# Fitting a minibinder to DOPA 4,5-dioxygenase

The binder covers a mostly looped surface of DOPA 4,5-dioxygenase, where charged side chains lie beside a valine, a glycine and exposed backbone. Its fourth strand runs along this stretch, with its second helix alongside. All structures and binding effects here come from computation, not from experiment.

Target: MILRLPGLTSPPDSRQPTPMVPQESSSFMTDPASAYHAHIYFDQDSREAALTLREQVAAAFPDLEIGRFHEREVGPHPKWSCQIAFPLEAFGTLIPWLMANRGSLTIFLHPLTGDDLADHRDLACWLGREETLKLEMFGA

Starting binder, 72 residues: SLEERYERAEGRKEVEFKGEIYKVFRYYDEKEGKYVAPIFNEEPGFIYAVQLKSPEEDLKKIAKEILEDYLN

Each trial alters the incumbent, the best design so far, and is judged against it.

Trial 1. What does E57Q do to a binder loop residue that forms a salt bridge with the target's R72? Prediction: binding weakens sharply, and the model cannot place the binder reliably. Glutamine is similar in size but neutral, so the charge probably matters.

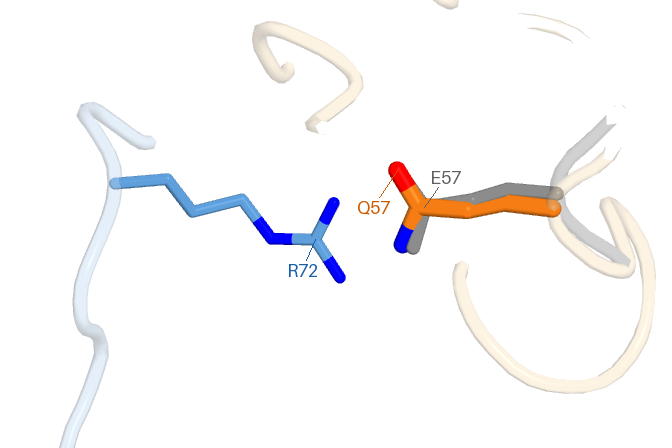
E57Q, overlaid on the earlier pose beside R72, with the old side chain gray, the new one orange and target residues blue. Each close-up shows one of several predicted models, with close polar atoms joined by dashes; the text goes by what most predictions agree on, which may be fewer bonds.

Trial 2. How do Y48M and Q51E fare together on the fourth strand? Y48 lies against the target's V74, G75 and P76 and hydrogen-bonds to H77, while Q51 binds the backbone of R72 and E73. Prediction: binding strengthens, and the pair is carried forward. M48 retains only V74. E51 adds a hydrogen bond to the E73 backbone, despite their like charges. The pose shifts, the binder's K34 pairs with E73, and the helix loses several polar links to the target's R68. Neither change can be credited alone.

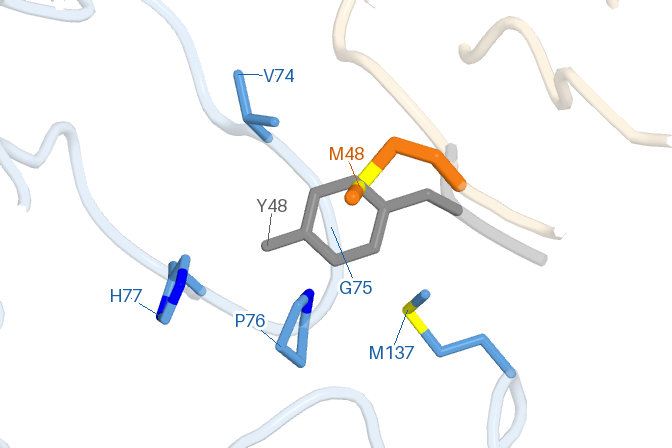
Y48M near target residues V74, G75, P76, H77 and M137.

Trial 3. What follows from A49V, where the binder's strand makes a backbone hydrogen bond with the target's G75? Prediction: binding is essentially unchanged, and the incumbent stays. The bond survives, as might be expected of a main-chain contact. The pose shifts and the binder's K31 pairs with the target's E136, to no net benefit.

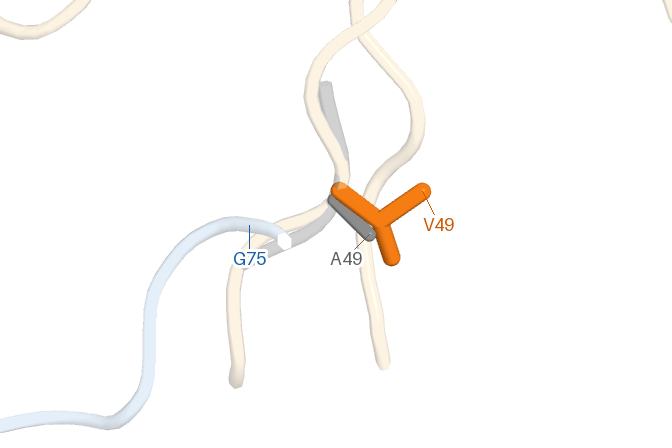
A49V beside the target's G75.

Trial 4. What about E51K with Y70P? E51 holds the target's backbone at R72 and E73, and Y70, on the binder's second helix, rests against V74. Prediction: the pair greatly weakens binding, leaving no trustworthy pose. Proline could disrupt the helix, and lysine reverses a charge at the interface, but their effects cannot be separated.

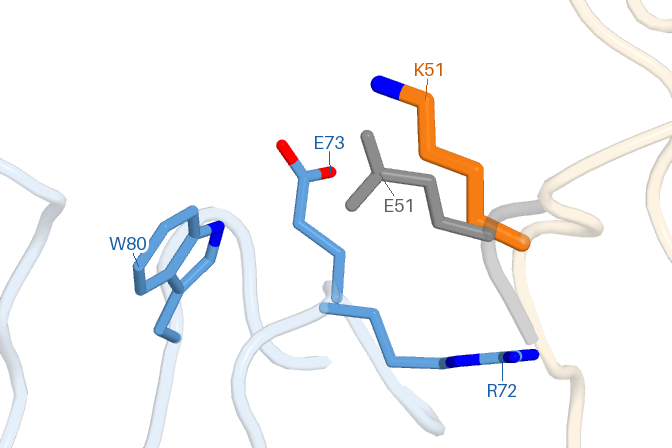
E51K with target residues R72, E73 and W80.

Trial 5. How does the binder respond to the loop changes K53G and E57L? K53 leans on the target's R72 and hydrogen-bonds to the backbone of E71, while E57 pairs with R72. Prediction: binding is much weaker, with no dependable docking. R72 loses both side-chain partners, which fits trial 1, though glycine may also loosen the loop.

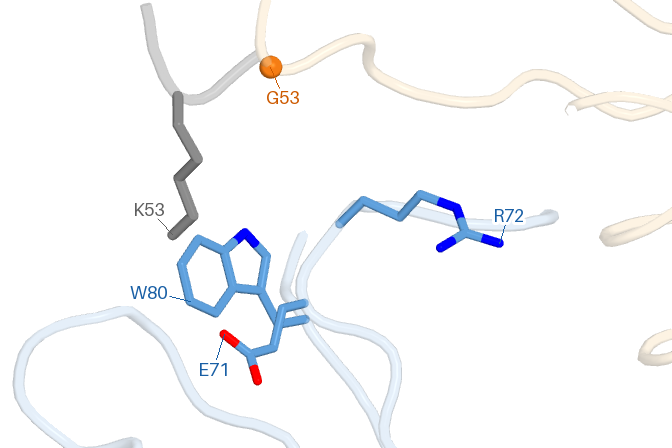
K53G near the target's E71, R72 and W80.

Trial 6. Where do A49T and E51R lead? A49 bonds to the target's G75 backbone, and E51 to that of R72 and E73, close to E73's negative charge. Prediction: binding weakens. The main-chain pairing persists in a shifted pose, and R51 forms a salt bridge with E73. However, R51 also nears the target's positive K134, and the binder's K34 loses E73. The new bridge may merely replace an old one while adding repulsion, although threonine could share the blame.

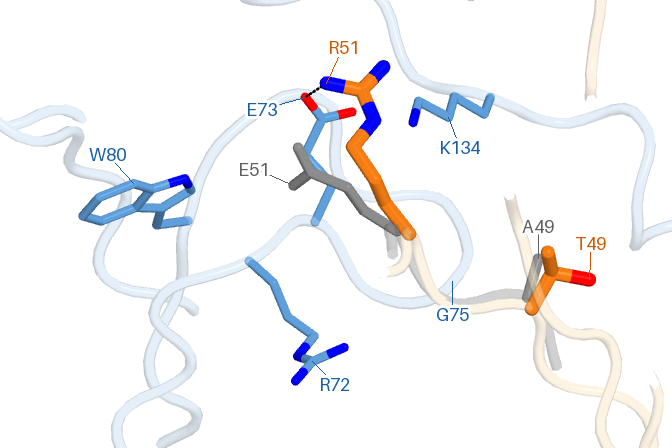
E51R and A49T with the target's R72, E73, G75, W80 and K134.

Trial 7. What happens with A49P, at the same backbone link to the target's G75? Prediction: proline strengthens binding and joins the incumbent. The pose shifts and the hydrogen bond remains, necessarily through the carbonyl, since proline has no amide hydrogen. The residue now nestles against G75 and the target's M137. Valine brought no gain here, so the ring's shape or rigidity probably counts for more than added hydrophobic bulk.

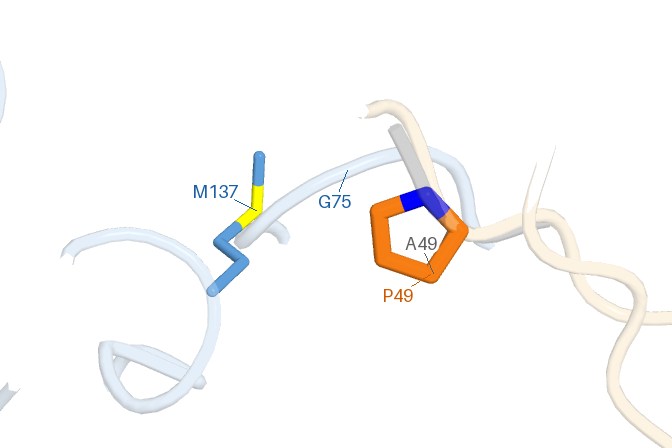
A49P beside target residues G75 and M137.

Trial 8. What comes of pairing V50R with E51I? V50 only grazes the target's R72, E73 and V74, whereas E51 hydrogen-bonds to the backbone there. Prediction: a large loss of binding, with the binder's position left uncertain. Arginine may clash with or repel R72, and isoleucine removes a polar side chain. Either could be responsible.

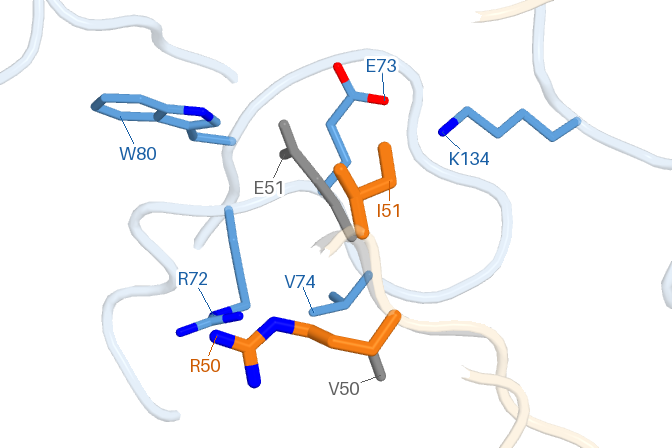
E51I and V50R, overlaid on the earlier pose, with the target's R72, E73, V74, W80 and K134.

Trial 9. How do L52W and Y70L affect the interface? L52, in a binder loop, brushes the target's R72, and Y70 now hydrogen-bonds to the target's H70. Prediction: binding weakens considerably. W52 still only skims R72, L70 has no lasting contact, and the binder's I62 moves against R72. These contacts do not readily explain so large a drop.

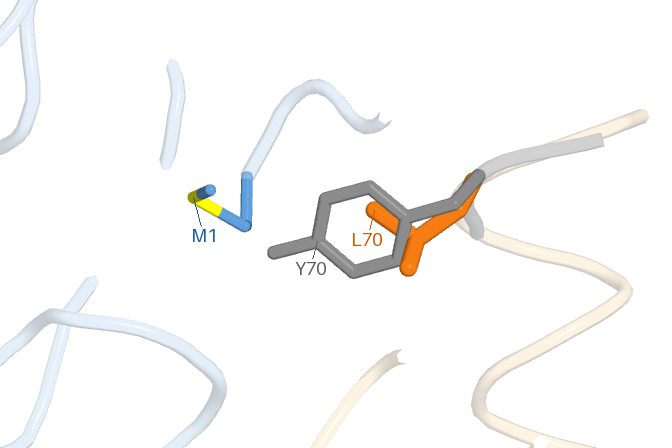
Y70L with the target's M1, the old binder superimposed on the new pose.

Trial 10. What is the effect of I47F with I66K? The strand's I47 lightly touches the target's M137, and the helix's I66 sits at the edge of H70 and V74. Prediction: binding falls steeply, and no convincing complex emerges. A charge beside V74 or an oversized ring beside M137 could be the cause, as could disturbed packing within the binder.

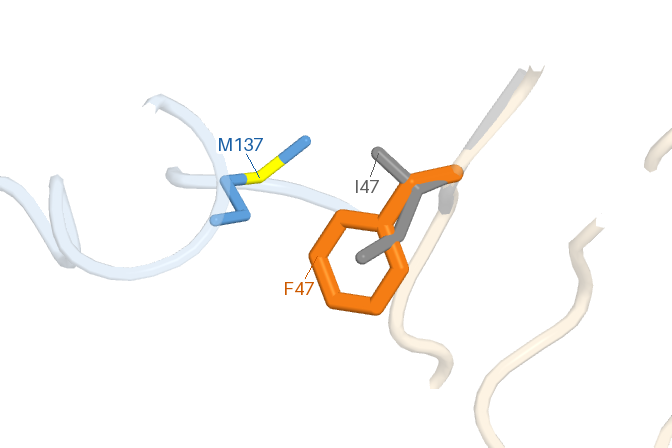
I47F beside the target's M137, overlaid on the earlier pose.

Trial 11. Does K60E matter, at a position on the second helix with no consistent target contact? Prediction: it strengthens binding and is kept. E60 makes no consistent contact either, so direct interactions do not explain the gain. Longer-range electrostatics or an effect on the helix is possible.

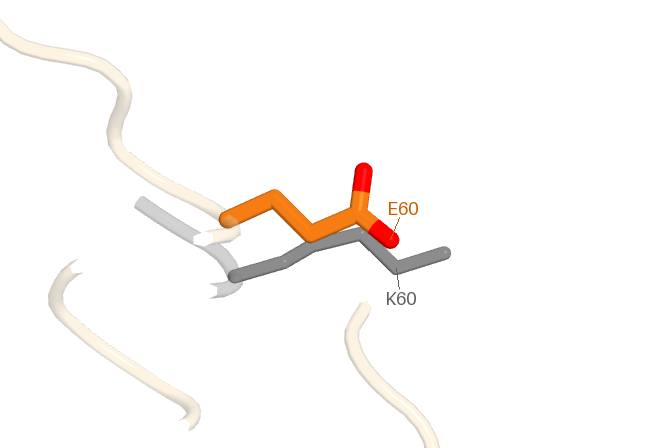
K60E, with no target residue close enough to draw.

Trial 12. What of S1N, at the binder's N-terminus, which has no regular partner on the target? Prediction: binding holds about level, so serine stays. Asparagine finds no partner either, consistent with a position outside the interface.

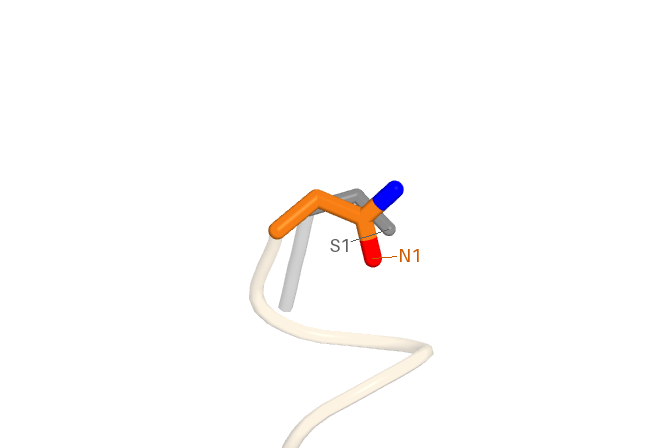
S1N, with no target residue within drawing range.

Trial 13. How does the charge reversal E32K play out? This binder loop residue pairs with the target's K134 but also lies near the negative E73. Prediction: binding is far weaker. K32 now faces K134 with the same charge, and the binder's K34, E51 and K53 each lose a polar link. New contacts with the target's V74 and R68 do not compensate. Turning attraction into repulsion probably unsettles this side of the interface.

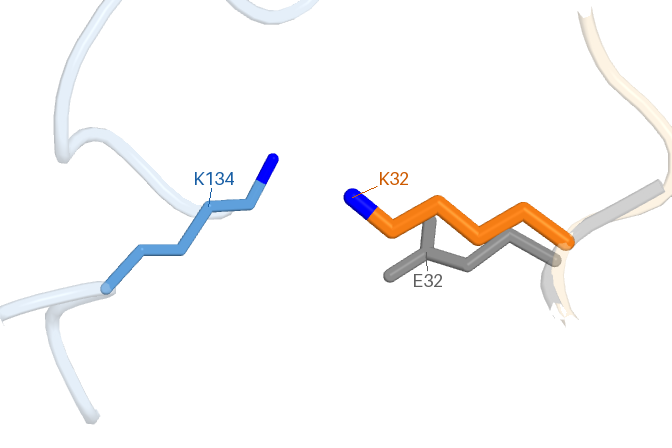
E32K and the target's K134, with the old binder superimposed on the new pose.

Trial 14. What do M48Y and N72Q bring? M48 by now just brushes the target's G75, and the binder's terminal N72 has no stable contact. Prediction: together they weaken binding. Yet Y48 covers V74, G75 and M137, the binder's I47 settles against M137, and Q72 stays unengaged. The extra packing does not account for this result.

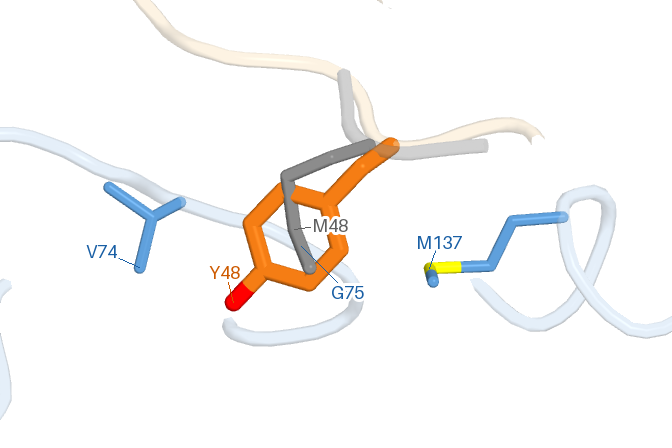
M48Y with target residues V74, G75 and M137.

Trial 15. And M48F with Y70N? M48 has that same light contact with the target's G75, while Y70 grazes H70 and V74. Prediction: binding strengthens, and both changes enter the incumbent. F48 lies across V74, G75 and M137, N70 makes no lasting contact, and the binder's I66 closes against V74. Tyrosine reached the same patch in trial 14, so a ring alone is no explanation. The absent hydroxyl may help, but the accompanying changes differ too.

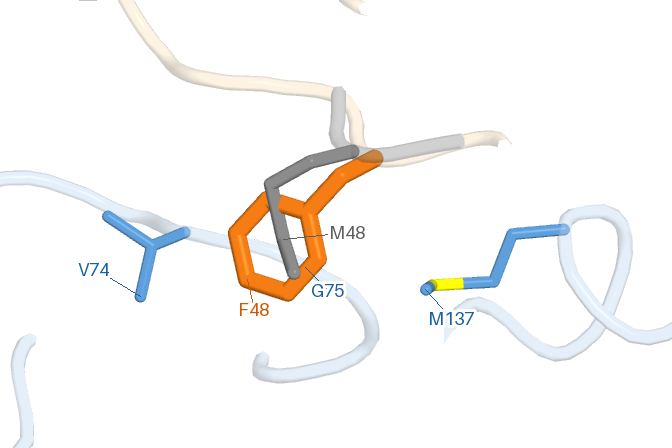
M48F with target residues V74, G75 and M137.

Trial 16. What does I47V do where the strand rests on the target's M137? Prediction: binding hardly moves, and isoleucine is retained. Valine still reaches M137, suggesting that the extra carbon contributes little.

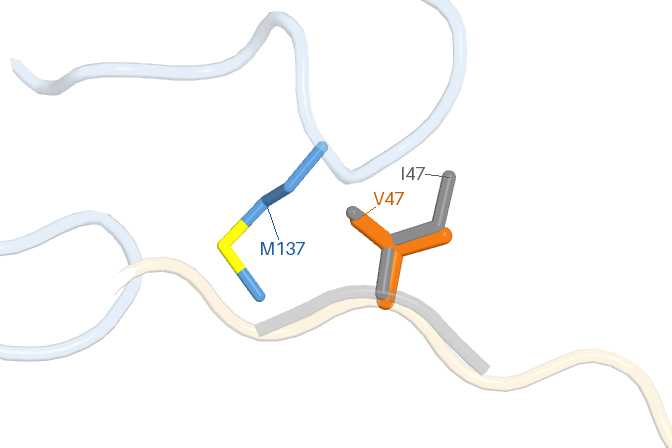
I47V beside the target's M137.

The best design comes from trial 15 and carries Y48F, A49P, Q51E, K60E and Y70N relative to the start. It is predicted to bind much more strongly, with a confidently modelled interface.

Final binder: SLEERYERAEGRKEVEFKGEIYKVFRYYDEKEGKYVAPIFNEEPGFIFPVELKSPEEDLEKIAKEILEDNLN

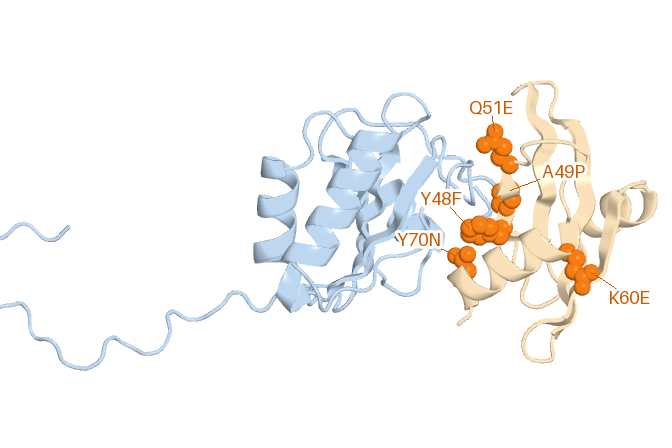
The final complex, with the target pale blue, the binder pale orange and side chains that differ from the start as orange spheres.

For this target, the predictions favor a strand that hydrogen-bonds to the backbone from R72 to G75 through binder positions 49 and 51. Proline suits 49, and glutamate at 51 appears in the best design, though it was never tested alone. The target's V74, G75 and M137 take nonpolar cover: isoleucine or valine at binder position 47, phenylalanine at 48 and isoleucine at 66.

Around that patch, the predictions favor complementary charges. The clearest cases are the binder's E57 against R72 and E32 against K134. The binder's K34 also pairs with E73 and D69 with R68, while K53 lies along R72. Glutamate is preferred to lysine at 60 for reasons the contacts do not reveal, and position 70 need not touch the target.

Avoid neutralizing E57 or reversing E32. Positive residues at 50, 51 or 66, glycine at 53, extra bulk at 47 or 52, and proline or leucine at 70 also warrant caution, although each was predicted to weaken binding only in combination with another change.